Biochemist: The target is a RidA family protein from Microbacteriaceae, possibly one domain of it, paired with a 76-residue minibinder.

Target: MTEIIRTPGQSSVLPGAVRAGNLILTSGAIGTSVFATLRTEERTPFPQQAAEALAEVIRHVEDAGGTKDTILRIEVFLASKDFYPAWNAEFQKVWPEPGPARSVAIVELANPAILIELHAVAVAAE

Starting binder: GKIKTFNMKAVITPDPDDDDGVFVFVRLPKEQRKYYLKNKELRKKIKEKQKELAEKYKGLPDDKVPEVDFDIEVEV

Here is the predicted structure of the unmutated complex.
Amino acid sequence: MTEIIRTPGQSSVLPGAVRAGNLILTSGAIGTSVFATLRTEERTPFPQQAAEALAEVIRHVEDAGGTKDTILRIEVFLASKDFYPAWNAEFQKVWPEPGPARSVAIVELANPAILIELHAVAVAAE
Amino acid sequence: GKIKTFNMKAVITPDPDDDDGVFVFVRLPKEQRKYYLKNKELRKKIKEKQKELAEKYKGLPDDKVPEVDFDIEVEV
Repeated sequence: MTEIIRTPGQSSVLPGAVRAGNLILTSGAIGTSVFATLRTEERTPFPQQAAEALAEVIRHVEDAGGTKDTILRIEVFLASKDFYPAWNAEFQKVWPEPGPARSVAIVELANPAILIELHAVAVAAE
Repeated sequence: GKIKTFNMKAVITPDPDDDDGVFVFVRLPKEQRKYYLKNKELRKKIKEKQKELAEKYKGLPDDKVPEVDFDIEVEV
């Protein structure tokens, strides 16, 4: 049986990532500063949310034994298509050369303060 | 086995769907990840610490995101 490992996430029951063998699947990652705004009228600007969500999803992969360069696919949920150019700019800072496979969908996210949520599929490094 | 102490941080955030509840994000230092992946007791103790901190920080103000340090000891 393949061992399944769950890495720390937002609670004792909600992991950051799940690893089976060398396959890593992350939970959805949002900008960490966004959590202080979810019950308020304050809004974190999109570029900051995107940079933070990227850092968080990469940390989830790293906790499970991967790296930013072993990420196979990034799934991107955006609150509006108007954010696509700013998202692309943040993505290219992390992967200026060809990087993970990518998909982008425009969706209503779980809270209006959330403008971007990222999910990664990765493999363990060596 | 040898007893090893792991110093870690947790980031505590409001839970938007529970006025008194919080989320507890434990941050694994890079050098500790290999121990986490191989050590079931360490994984269990981190989960227990998450529960402990979630109870301790009930009632966190909506605009606060405190960081706390803690230690965990396990046989490695």

Where is the site?

Structural biologist: It spans the target's N-terminal strand and P8–S12 loop, the stretch from T32 to T40, and the helix bearing E56, R59, E62 and D63. All structures and outcomes here are computed predictions, not measurements.

Biochemist: Take the binder's D63L, against the starting design as incumbent.

Structural biologist: This loop aspartate only grazes the target's A36. Predicted affinity is essentially unchanged, so the incumbent stays. Leucine finds no lasting partner.

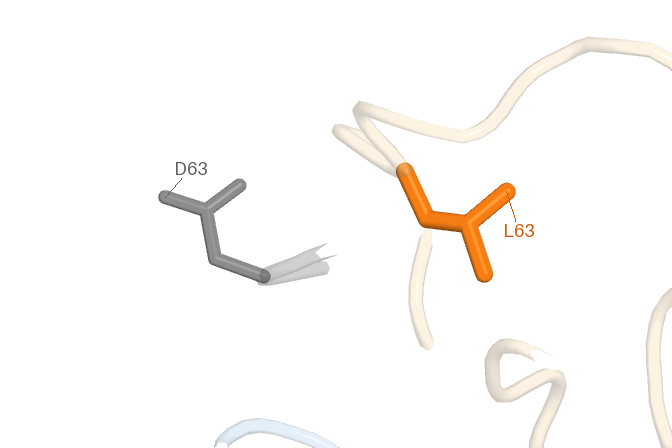
D63L, with no target residue close enough to draw; close-ups show old side chains gray, new ones orange and target residues blue. These views use one predicted model apiece and draw its polar contacts as dashes; only those that persist from model to model count as bonds in the text.

Biochemist: What about F23N with V65I?

Structural biologist: F23, in the binder's second strand, rests on the target's Q10 and F35, and loop residue V65 on its A36. Predicted affinity increases, and both swaps carry forward. N23 hydrogen-bonds to Q10, the larger I65 reaches T32 and S33 as well as A36, and the binder's P16 now meets F35. Either the polar match or the fuller packing could be responsible.

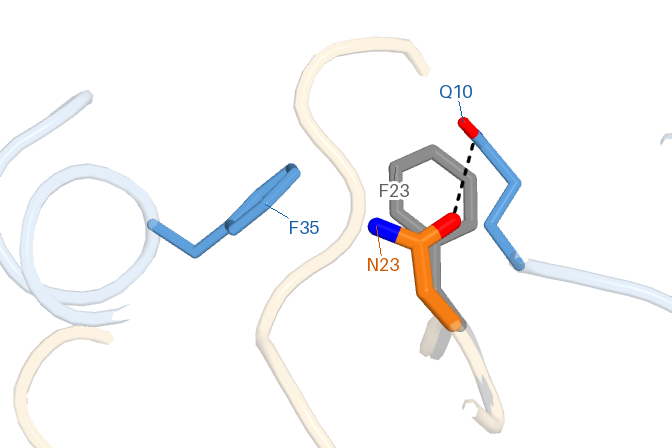
F23N beside the target's Q10 and F35.

Biochemist: And I65R?

Structural biologist: Isoleucine sits against the target's T32, S33 and A36. The predicted effect is negative. Arginine keeps only A36, hydrogen-bonding to its backbone, while the binder's P14 and P16 leave F35. A long, charged chain seems a poor substitute for compact packing.

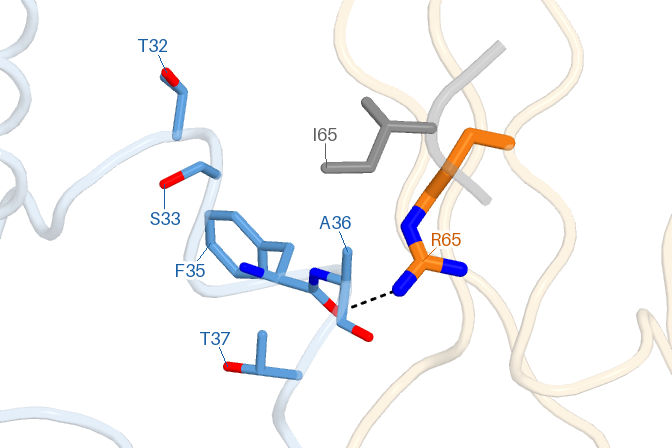
I65R with the target's T32, S33, F35, A36 and T37.

Biochemist: How does D63I fare?

Structural biologist: The binder's aspartate now skims the target's A36 and T40. Predicted affinity is lower. Isoleucine makes no stable contact, the binder's D19 loses its salt bridge to the target's R39, and I65 slips off T32. Since leucine was tolerated earlier, branching near the backbone may be disturbing the loop.

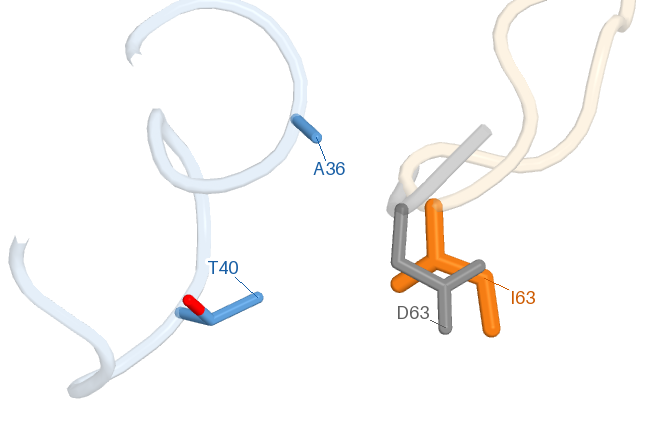
D63I near the target's A36 and T40.

Biochemist: What happens with I65L?

Structural biologist: Again the swap removes the isoleucine lying on the target's T32, S33 and A36. By the model, this variant is less likely to bind. Leucine holds none of those contacts despite being an isomer, so shape appears to matter beyond hydrophobicity.

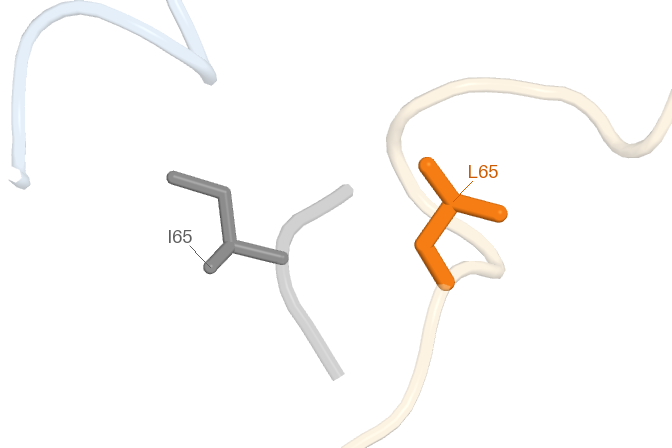
I65L, with the old binder laid onto the new pose and no target residue near enough to draw.

Biochemist: And R27A, in the second strand?

Structural biologist: R27 forms a salt bridge with the target's E56 and lies against R59, despite their like charges. Predicted affinity decreases. Alanine reaches neither, and the binder's I65 loses T32 and S33. The salt bridge probably outweighs the nearby repulsion.

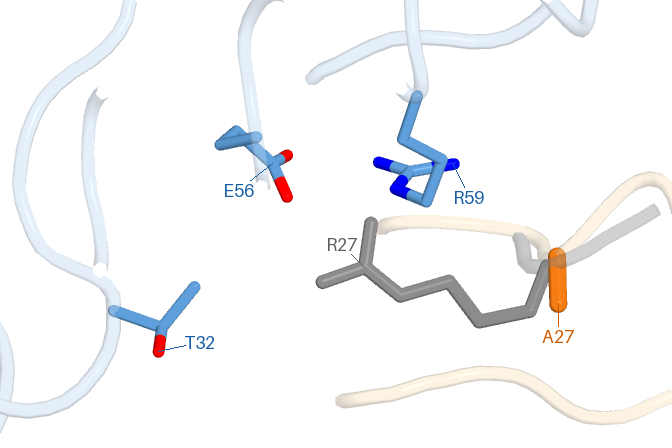
R27A with the target's T32, E56 and R59.

Biochemist: What of N23T together with K64E?

Structural biologist: N23 hydrogen-bonds to the target's Q10, while loop residue K64 brushes A36. Predicted affinity is much lower. Threonine touches Q10 without the hydrogen bond, glutamate has no steady partner, and the binder's P14 and P16 lose F35. I suspect the missing bond, but this pair cannot separate the swaps.

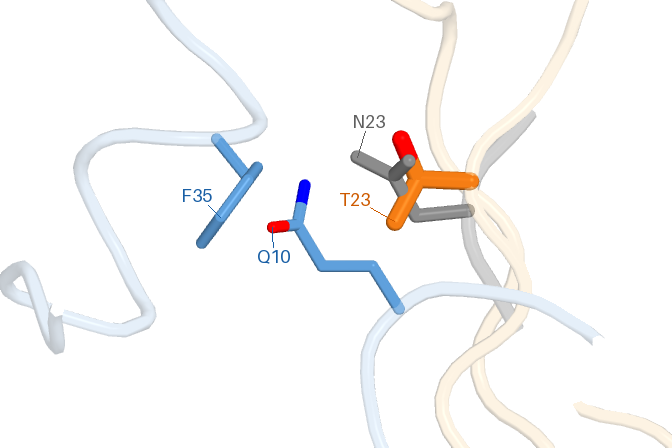
N23T beside the target's Q10 and F35.

Biochemist: And N23E with R33Y?

Structural biologist: Besides N23's bond to Q10, this involves R33, in the binder's first helix, which forms salt bridges with the target's E62 and D63. The predicted effect is strongly negative. The variant has no reliable placement on the target, so its contacts cannot be read. Losing a positive charge opposite two acids could hurt, as could replacing the asparagine.

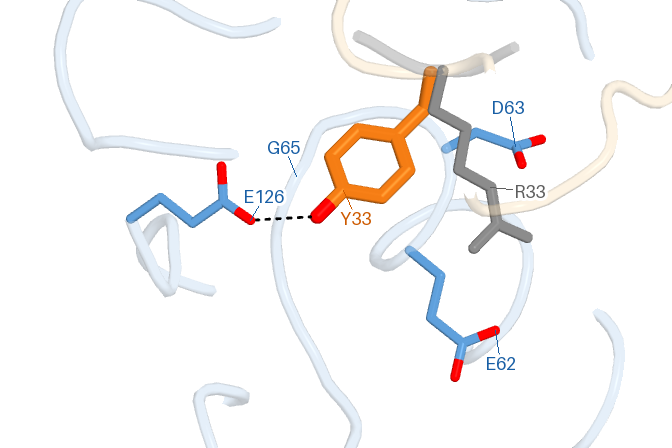
R33Y with the target's E62, D63, G65 and E126.

Biochemist: How about V11F with R33K?

Structural biologist: V11, in the binder's first strand, hardly reaches the target's T32, and R33 pairs with those same acids. Predicted affinity holds level, and neither swap is kept. Phenylalanine leans on T32 and lysine retains both salt bridges, suggesting that either positive side chain can serve.

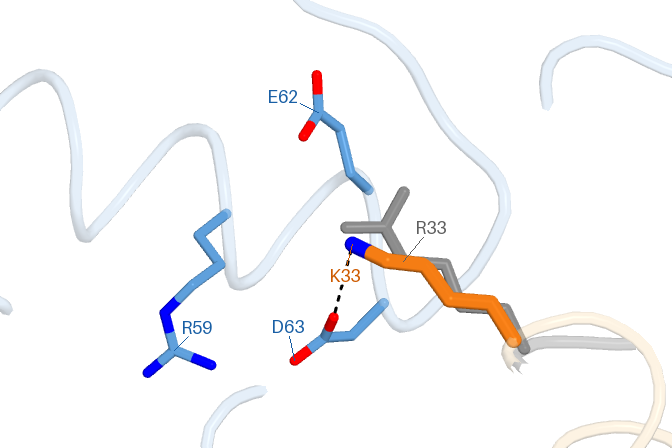
R33K facing the target's R59, E62 and D63.

Biochemist: What does R43Q do?

Structural biologist: R43, in the binder's second helix, makes a salt bridge with the target's E3 and rests on I5. Predicted affinity is higher, making this the incumbent. Glutamine only grazes I5, but the binder's K40 takes over E3, and R27 gains a hydrogen bond to the target's T32. The benefit may come from those rearrangements.

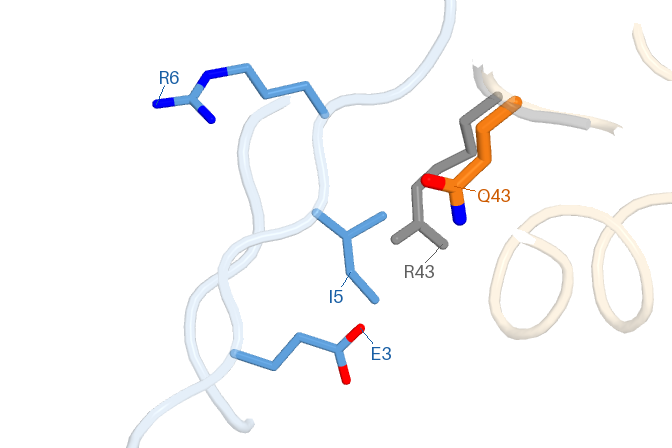
R43Q near the target's E3, I5 and R6.

Biochemist: And N23E with F25Y?

Structural biologist: N23 bonds to the target's Q10, and its strand neighbour F25 lies over G9, Q10 and F35. Predicted affinity decreases sharply. Tyrosine hydrogen-bonds to the target's E56, R59 and H60 but leaves F35, as do the binder's P14 and P16. Glutamate loses the Q10 bond. Either swap could be at fault, though every variant replacing N23 has done badly.

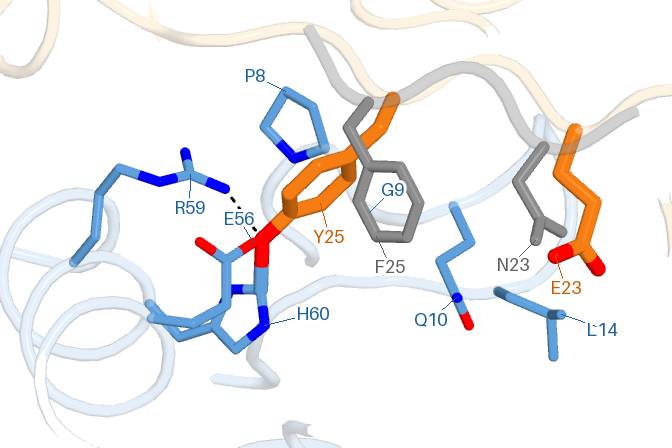
F25Y and N23E among the target's G9, Q10, E56, R59 and H60.

Biochemist: What about R27Q?

Structural biologist: Arginine here engages the target's T32, E56 and R59. The model makes this variant less likely to bind. Glutamine retains just a glancing contact with R59. As with alanine, the E56 salt bridge disappears, so the position seems to need reach and positive charge.

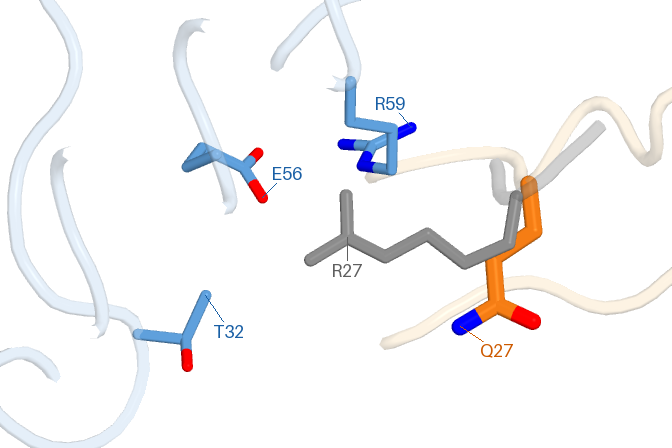
R27Q with the target's T32, E56 and R59.

Biochemist: And D15P, in the loop after the first strand?

Structural biologist: D15 has a backbone hydrogen bond with the target's R39. The predicted effect is neutral, so the incumbent stands. Proline rests against R39, and the binder's D17 and D19 gain backbone bonds to it, but D19's salt bridge goes and P16 leaves F35 and L38. Gains and losses may cancel.

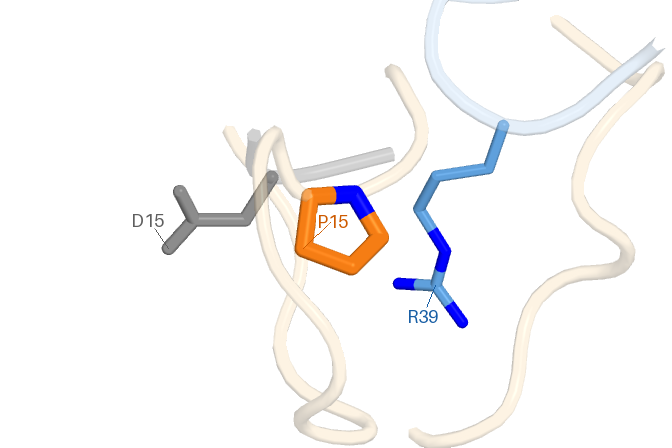
D15P beside the target's R39.

Biochemist: Next door, P16A?

Structural biologist: P16 contacts the target's F35 and L38 and has a backbone hydrogen bond with R39. Predicted affinity increases, and the swap is kept. Alanine only skims L38 and R39, so the contacts don't explain the gain. Removing the rigid ring might let the loop settle more comfortably.

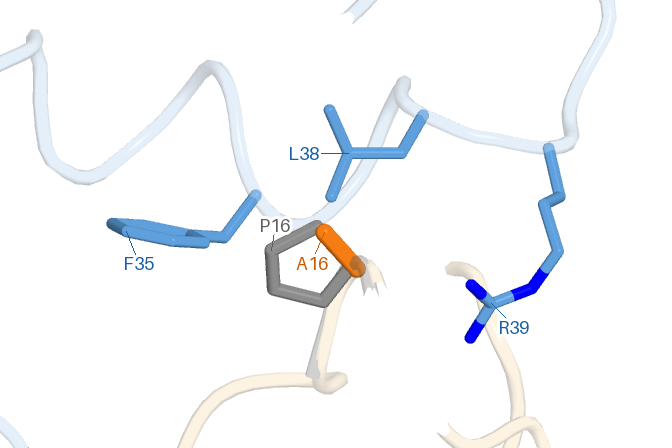
P16A with the target's F35, L38 and R39.

Biochemist: What does K64E do alone?

Structural biologist: The binder's lysine is at the fringe of the target's A36. Predicted affinity stays about the same, and the swap is dropped. Glutamate is equally peripheral. That points to N23T as the cause of the earlier paired loss, although the incumbent has changed since.

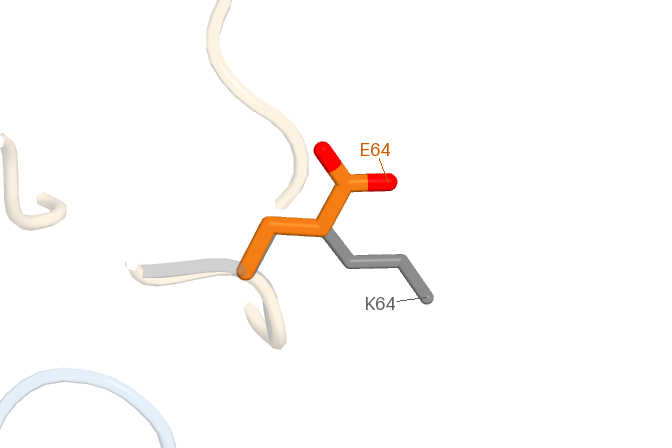
K64E, with no target residue close enough to draw.

Biochemist: And the binder's K56E?

Structural biologist: This second-helix lysine has no persistent target contact. There is no appreciable change in predicted affinity, so the incumbent remains. Glutamate also finds no partner, which is probably why reversing the charge matters little.

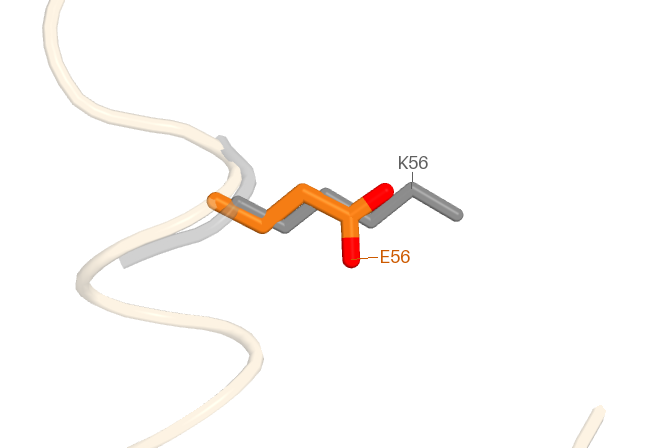
K56E, with no target residue within drawing range.

Biochemist: How about Q50K, in the same helix?

Structural biologist: Q50 hydrogen-bonds to the backbone of the target's G9 and S11 and nestles against S11 and S12. Predicted affinity is far lower. Lysine keeps only the G9 bond, while the binder's N23 loses its bond to Q10 and K47 leaves S12. An amide can both donate and accept hydrogen bonds, whereas lysine only donates, which may unsettle the grip on this whole loop.

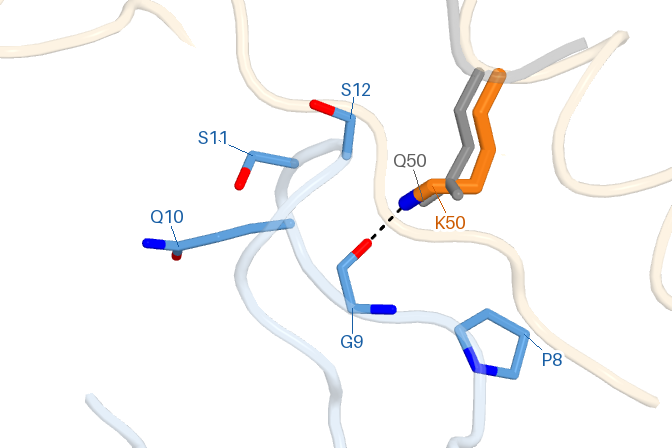
Q50K against the target's loop from P8 to S12.

Biochemist: And K30R?

Structural biologist: K30, in the binder's first helix, lightly touches the target's E62. Predicted affinity is effectively the same, and the swap is not kept. Arginine forms no lasting contact, so this position seems to contribute little.

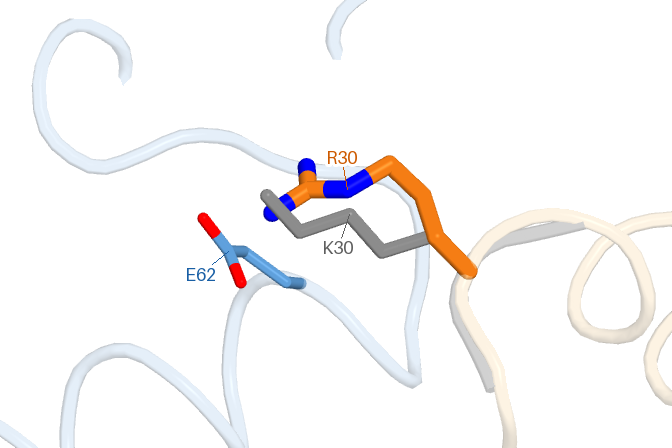
K30R near the target's E62.

Biochemist: Which design comes out best overall?

Structural biologist: The one carrying P16A, F23N, R43Q and V65I. Its modelled interface is confident, and its predicted affinity is far higher than the starting design's.

Final binder: GKIKTFNMKAVITPDADDDDGVNVFVRLPKEQRKYYLKNKELQKKIKEKQKELAEKYKGLPDDKIPEVDFDIEVEV

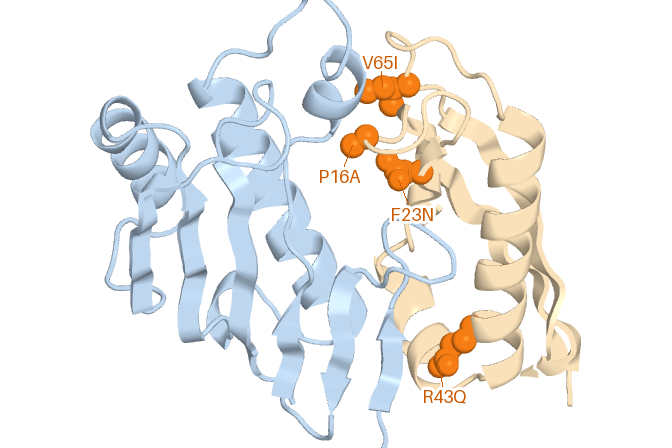
The final complex, with the target pale blue, the binder pale orange and side chains that differ from the start as orange spheres.

Biochemist: So what does this target want from a binder?

Structural biologist: The predictions favor neutral amides at its P8–S12 loop: the binder's Q50 for the G9 and S11 backbone, and N23 for Q10, beside a backbone pairing from V24. They favor isoleucine at binder position 65 against the target's T32, S33 and A36, and positive side chains facing its acids: R27 for E56, and arginine or probably lysine at 33 for E62 and D63.

The modelled interface also has the binder's T13, P14 and F25 on the target's F35, Y36 along R6 to P8, K40 paired with E3, and D19 and D62 paired with R39, though no swap tests these in isolation. Alanine is preferred to proline at binder position 16, and glutamine to arginine at 43, even though each touches the target less.

The predictions argue against replacing N23, putting lysine at 50, neutralizing 27, using leucine or arginine at 65, or placing isoleucine at 63. The swaps at peripheral binder positions 30, 56 and 64 offer no predicted gain.